# Substitutions in a nanobody designed against an Acinetobacter signal peptide-containing protein

The starting design was a nanobody (VHH) with no well-defined position on its target, a signal peptide-containing protein from Acinetobacter. The target sequence used may represent a single domain. All structures and binding outcomes described here were computed from models of the complex, and none was measured.

Target sequence: MPFKMLLLVSIISVNLTACSTTPTNPNAPTVLEQHKNISAEPSTKHNLAKLIKQTDNCVIEFTGNFETGKATEHWIFKGDQLISAFSNVDAEVENKQTVFDPKDAEKLKNFNSLKNNFKASNLEKCN

Starting nanobody: EVQLLESGGGEVQPGGSLRLSCAASGFTYDSDFMSWYRQAPGKQREWVSTILYAGLTFYAESVKGRFTISRDNAKNTLYLQMSSLRAEDTAVYYCARNDPETFSGSGGELELVWGQGTLVTVKP

A model of the two together, with the target as the first chain:
């Protein structure tokens, strides 16, 4: 029973609560933006999407909670290029990591849909 | 042929520490992942931690704050520093990496290459 994490982006987040924590290490990863409960397929109980800036790239981290467990996806990219992506499923029946092919057309479509949840001004920092 | 060789397992008291190593042969590149998994007796293999080539780290909730993954890209070696070990950490620990030469066959997913494992026993 593979969990297929299809993300359909349809709603701009209304909760822009910025809990800005400035790390003491300027090279430490920084959360640029986050959104709760974005539109996703399959339906989630609760979800959270974060845009994270690293020294030379960015990561979108998506965590979805389901009736049967939790999945966390990591989408690593620079500019418009998806570099790598993977998911981790923690379910009572199965714990599994799935590594996504970053050149696969369906994965790129999902990645681009997920990126559309974030402000262009923050995505520009990922160039 | 890609090979992964784990070492550093053994017996330890609760609260103790161990450092696991995984020597990898083969190609290293920007999208390369290295991961630790573990399999306790009678359970399914579970993900523990992942590190990317650039050093970004990810952890399962059960090990956050206790385990630290690292890699030495020059030596093509993966490490897992385990601290505050508990009986439930008893397992065979496997290192894994994505195989960049394997074409994804179904759903755009890549296959993993696995080591043979190293046993960690935390005494009751």

Residues were numbered sequentially along each chain, without an antibody numbering scheme. Substitutions always refer to the nanobody, and each design was made from, and compared with, the best design so far.

## S35L

S35, in CDR1, was replaced by leucine, exchanging a small hydroxyl-bearing side chain for a larger hydrophobic one. Without a reliable starting pose, the serine had no assignable partners. The design ranked lower and was set aside. Its placement was also uncertain, so poor tolerance of bulk at this position was only a tentative explanation.

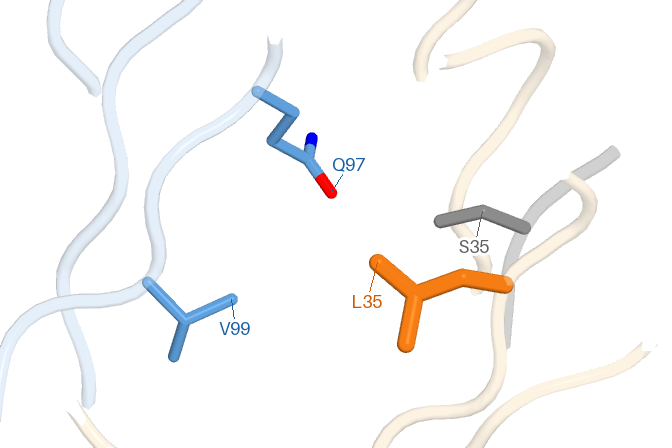
Nanobody substitution S35L with target Q97 and V99, showing the old side chain in gray, the new one in orange and target residues in blue. The close-ups each come from a single predicted structure, whose polar contacts are dashed; a bond that most other predictions lack is treated as absent in the text.

## E109R

In CDR3, E109, whose contacts were likewise unknown, was changed to arginine. Predicted binding was reduced, and glutamate was retained. The charge reversal or the longer side chain may have been unfavorable, but the model offered no dependable interface from which to judge.

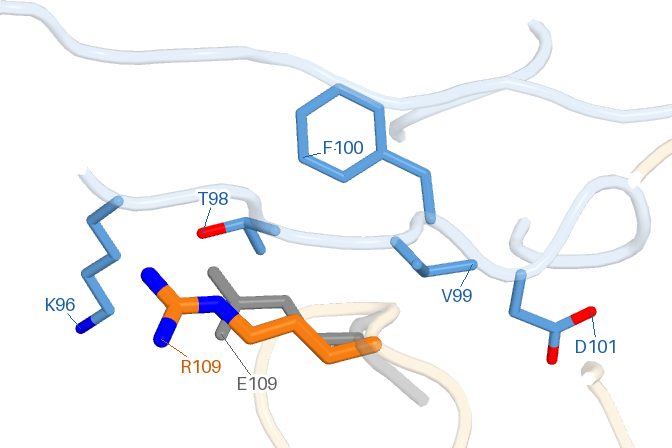
Nanobody substitution E109R with target K96, T98, V99, F100 and D101.

## S35G

S35 of the starting design was next replaced by glycine, removing its side chain altogether. Predicted binding was essentially unchanged, and the substitution was not adopted. The pose remained unresolved. Together with S35L, the result suggested that, in this background, the position tolerated losing its hydroxyl better than gaining hydrophobic bulk.

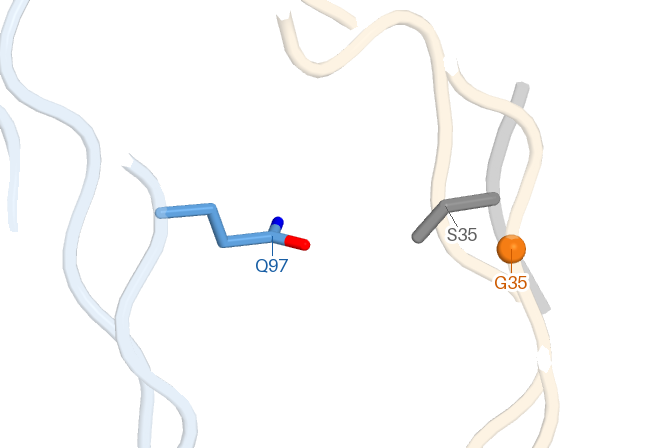
Nanobody substitution S35G with target Q97.

## E111D

E111, another CDR3 residue with no assignable partner, was shortened by one methylene group to aspartate. The substitution was predicted to be harmless but brought no advantage, so the starting design remained the best so far. No clear binding mode emerged. Preserving the negative charge may have been why so little changed.

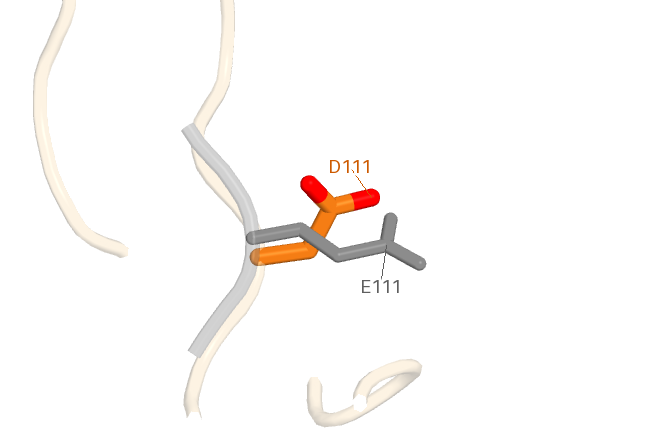
Nanobody substitution E111D, with no target residue near enough to be drawn.

## T102L

The small, polar T102 in CDR3, also without defined contacts, was replaced by leucine. This design outperformed the start in silico and became the best design so far.

The nanobody now adopted a defined pose, although L102 itself made no consistent contact with the target. Direct contacts therefore did not explain the gain. An effect on the conformation of CDR3 was one possibility.

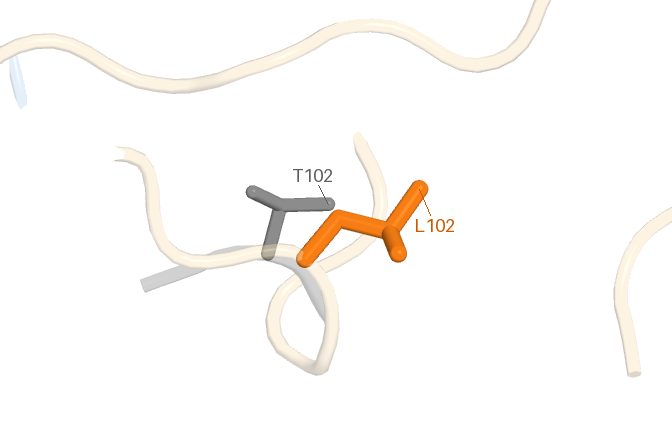
Nanobody substitution T102L, with no target residue within drawing range.

## L52Y

In the T102L background, CDR2 residue L52 grazed I76 on a target strand. Replacing it with tyrosine was predicted to destabilize the complex, and leucine was kept. The variant could no longer be placed reliably. A rigid ring with a polar tip may have matched the aliphatic side chain of target I76 less well than leucine did.

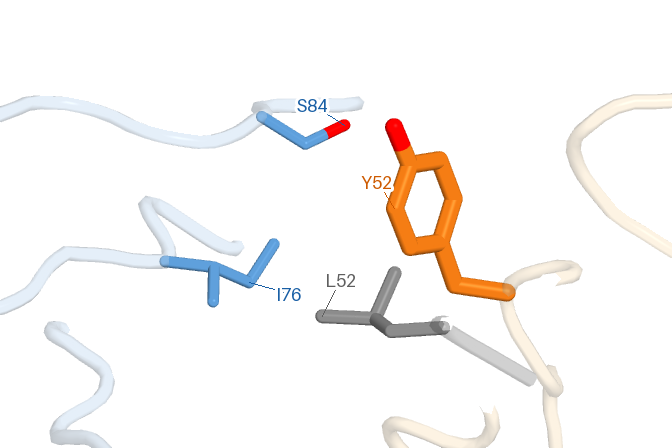
Nanobody substitution L52Y with target I76 and S84.

## L52T

The same leucine, in light contact with target I76, was changed to the smaller, β-branched threonine. The design ranked lower than the T102L design and was dropped. Again, the pose became uncertain. Since a larger and a smaller hydroxyl-bearing residue had both underperformed, the position appeared to favor the shape and nonpolar character of leucine.

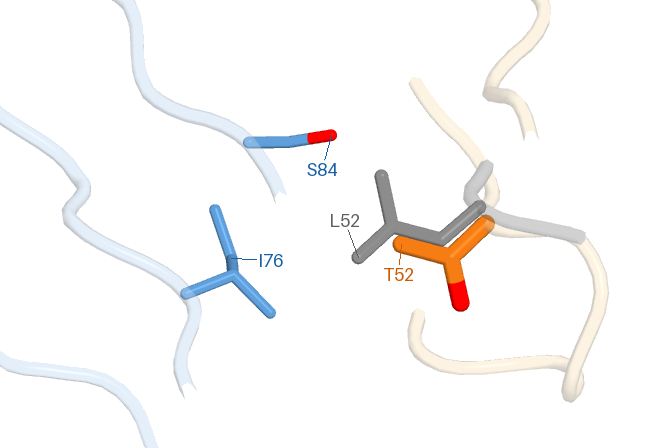
Nanobody substitution L52T with target I76 and S84, the variant superimposed on the earlier design's pose.

## T50W, F58Q and G107L

Three substitutions were combined: T50W and F58Q in CDR2, and G107L in CDR3. Beforehand, T50 rested against target F86, F58 lay against target H74 and F86, and the backbone of G107 formed a hydrogen bond with K107 in a target helix. Predicted binding was greatly improved, and all three were carried forward alongside T102L.

W50 covered target H74 and F86 and formed a hydrogen bond with target N88. Q58 hydrogen-bonded to target T72, while L107 only brushed target K107. Nanobody framework residue W47 also gained a hydrogen bond to the backbone of target V89, along with packing against target N95 and K96.

Tryptophan offers both a broad aromatic face and a hydrogen-bond donor, which plausibly suited this mixed aromatic and polar patch. It appeared to take over the packing role of F58 while glutamine engaged a polar neighbor. This design alone could not apportion the gain among the three substitutions.

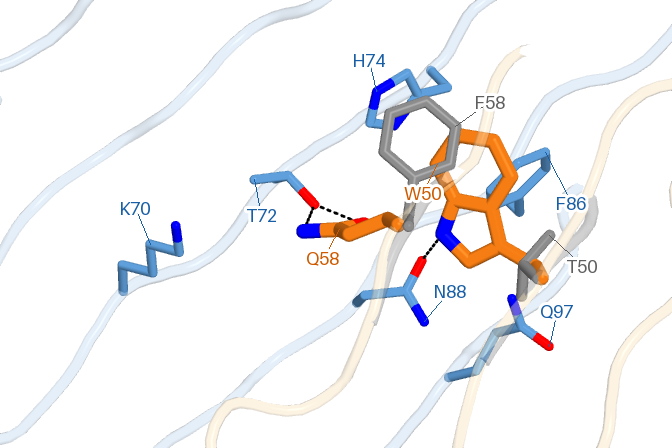
Nanobody substitutions F58Q and T50W with target residues including T72, H74, F86 and N88, the previous binder superimposed on the new pose.

## W50T, L56S and L110G

W50 was returned to threonine, together with L56S in CDR2 and L110G in CDR3. W50 had engaged target H74, F86 and N88, and L56 had made glancing contact with target P29, I52, Q54 and H74. L110 had lain along target V99, F100 and D101, sharing a backbone hydrogen bond with V99. The design ranked far lower, and none of its substitutions was kept.

The pose shifted. T50 still met target F86 and hydrogen-bonded to target Q97, S56 only skimmed target P29, and G110 kept the backbone bond without the packing. Nanobody F103 gained contact with target F100. However, the hydrogen bonds from nanobody S35 to target Q97 and from nanobody W47 to target V89 disappeared, as did the contact between nanobody E46 and target N95. Shrinking three hydrophobic side chains probably removed too much buried surface, although their separate effects were not resolved.

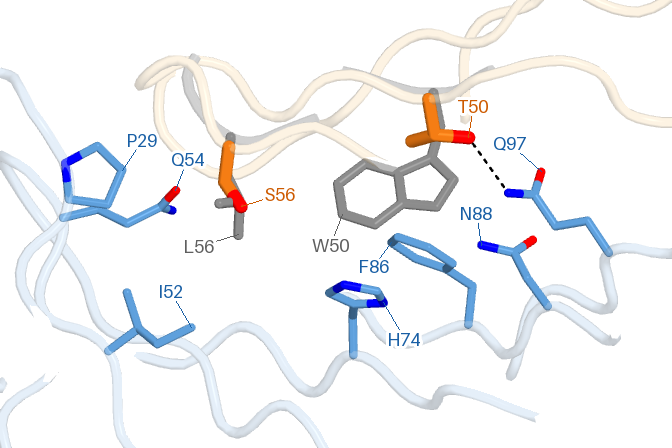
Nanobody substitutions W50T and L56S with target P29, I52, Q54, H74, F86, N88 and Q97.

## F33R

F33 in CDR1, which bridged target F86 and V99, was replaced by arginine. The substitution was predicted to be strongly harmful and was discarded. The nanobody took up a different pose, with R33 against target P42. A flexible, charged side chain was probably a poor replacement for a phenyl ring on two hydrophobic strand residues.

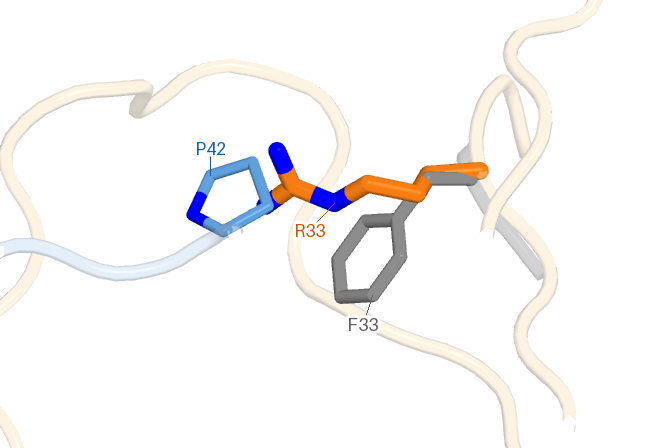
Nanobody substitution F33R with target P42, the previous binder superimposed on the new pose.

## S31F, G108W and L110K

This design combined S31F in CDR1 with G108W and L110K in CDR3. S31 had made marginal contact with target I83. G108 and L110 had formed backbone-to-backbone hydrogen bonds with target D101 and V99, respectively, and the leucine had also packed along target V99 to D101. The design underperformed by a wide margin in silico and was not retained.

No reliable pose remained. Tryptophan may have disrupted a backbone arrangement that glycine allowed, lysine may have brought charge into nonpolar packing, or phenylalanine may have crowded CDR1. The loss could not be assigned to any one of them.

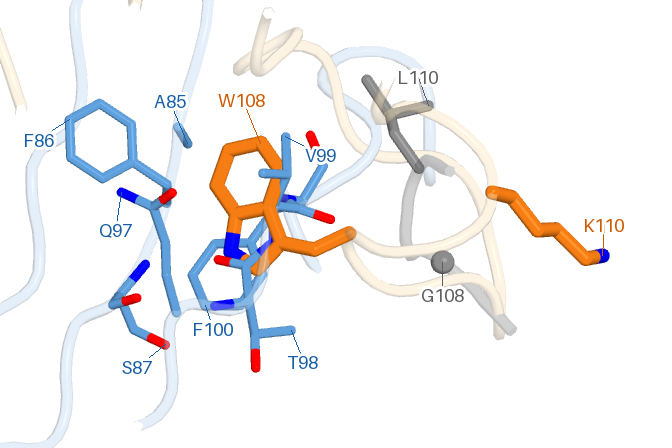
Nanobody substitutions G108W and L110K with target residues including F86, T98, V99 and F100, the variant superimposed on the earlier design's pose.

## L112V

L112 in CDR3, which sat against target V99, was changed to valine. Predicted binding was sharply reduced, so leucine stayed. The nanobody docked differently, and V112 had no persistent target partner. Valine is also hydrophobic, but it is shorter and branches closer to the backbone, suggesting that reach and shape mattered here.

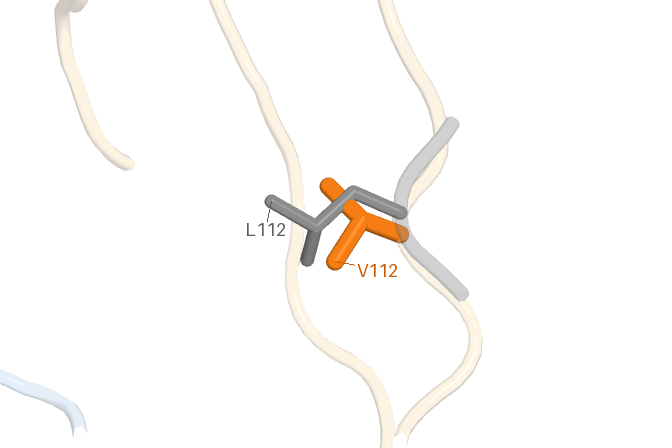
Nanobody substitution L112V, the previous binder superimposed on the new pose, with no target residue near enough to be drawn.

## D30S

D30 in CDR1 had no consistent target contact and was replaced by the uncharged serine. The design ranked about level with the best design so far and was not adopted. S30 made only slight contact with N57 in a target loop, as might be expected of a peripheral position where neither side chain contributed much.

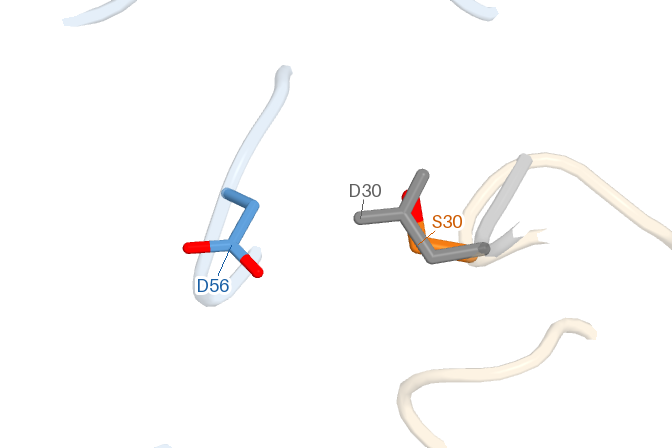
Nanobody substitution D30S with target D56.

## S31G

The neighboring S31, which lightly touched target I83, was changed to glycine. The substitution was predicted to stabilize the complex, and this became the best design so far. The backbone of G31 formed a hydrogen bond with target S84. Removing the side chain may have given CDR1 the room or flexibility to bring its main chain up to the target strand.

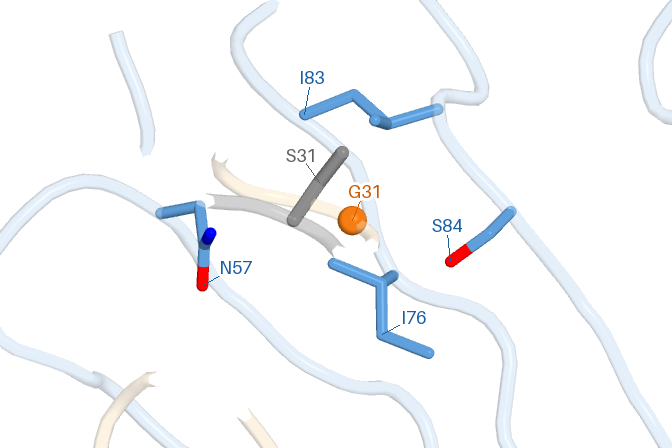
Nanobody substitution S31G with target N57, I76, I83 and S84.

## Q58F

In the design carrying S31G, Q58 both packed against and hydrogen-bonded to target T72. Restoring the original phenylalanine was predicted to destabilize the complex severely, and glutamine was retained.

The variant had no well-defined pose. This single reversion showed that the predictions strongly favored Q58 in this background. Phenylalanine could not supply the side-chain hydrogen bond, and it may also have competed with nanobody W50 for the space over target H74 and F86.

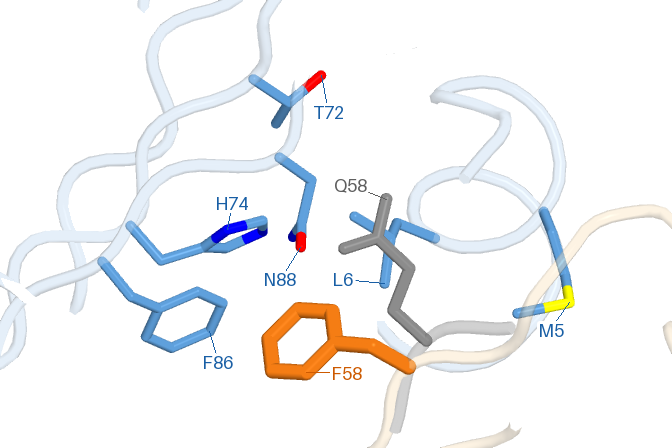
Nanobody substitution Q58F with target residues including T72, H74, F86 and N88.

## The design carrying S31G, T50W, F58Q, T102L and G107L

The best design overall carried these five substitutions. It ranked far higher than the start and had a confidently predicted interface, mostly on the target's strands and adjoining loops.

Final nanobody: EVQLLESGGGEVQPGGSLRLSCAASGFTYDGDFMSWYRQAPGKQREWVSWILYAGLTQYAESVKGRFTISRDNAKNTLYLQMSSLRAEDTAVYYCARNDPELFSGSLGELELVWGQGTLVTVKP

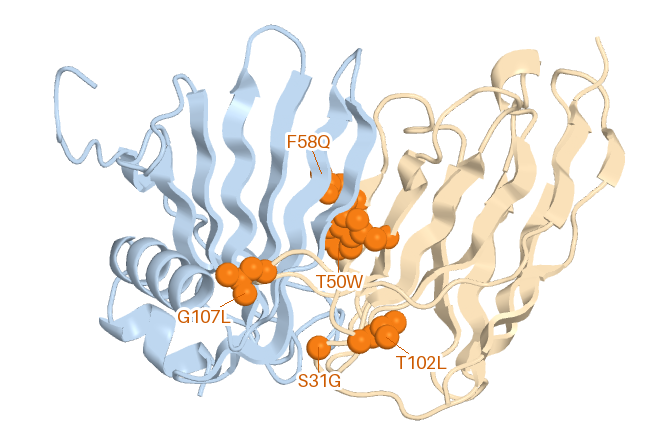
The whole final complex, with the target in pale blue, the nanobody in pale orange and side chains that differ from the start as orange spheres.

## What the predictions favored against this target

The predictions favored aromatic and aliphatic side chains around target F86 and V99. Nanobody F33 spanned both, W50 covered target H74 and F86 while bonding to N88, and L52 lay against target I76 and F86. Nanobody L110 and L112 converged on target V99. Further packing came from nanobody Y29 on target I83 and nanobody L56 on target P29 and V59.

Around this core, the favored groups were polar. Nanobody Q58, paired with target T72, had the clearest support. In the final model, nanobody S35 and Y37 also hydrogen-bonded to target Q97, nanobody W47 engaged target N88, V89 and N95 to Q97, and nanobody E61 formed a salt bridge with target K70, although the framework positions were never varied. The backbones of nanobody G31, G108 and L110 bonded to target S84, D101 and V99, respectively, with glycine preferred to serine at position 31. Leucine was favored over threonine at nanobody position 102 despite having no lasting contact.

The changes to avoid in the nanobody were arginine at 33, tyrosine or threonine at 52, phenylalanine at 58 alongside W50, a shorter side chain at 112, and the combined trimming of 50, 56 and 110. Bulky residues at 31 and 108 together with lysine at 110 were also disfavored, as were leucine at 35 and arginine at 109 in the starting background. Overall, predicted binding was best with a closely fitted hydrophobic center, hydrogen-bonding partners around it, and loops able to bring their backbones against the target.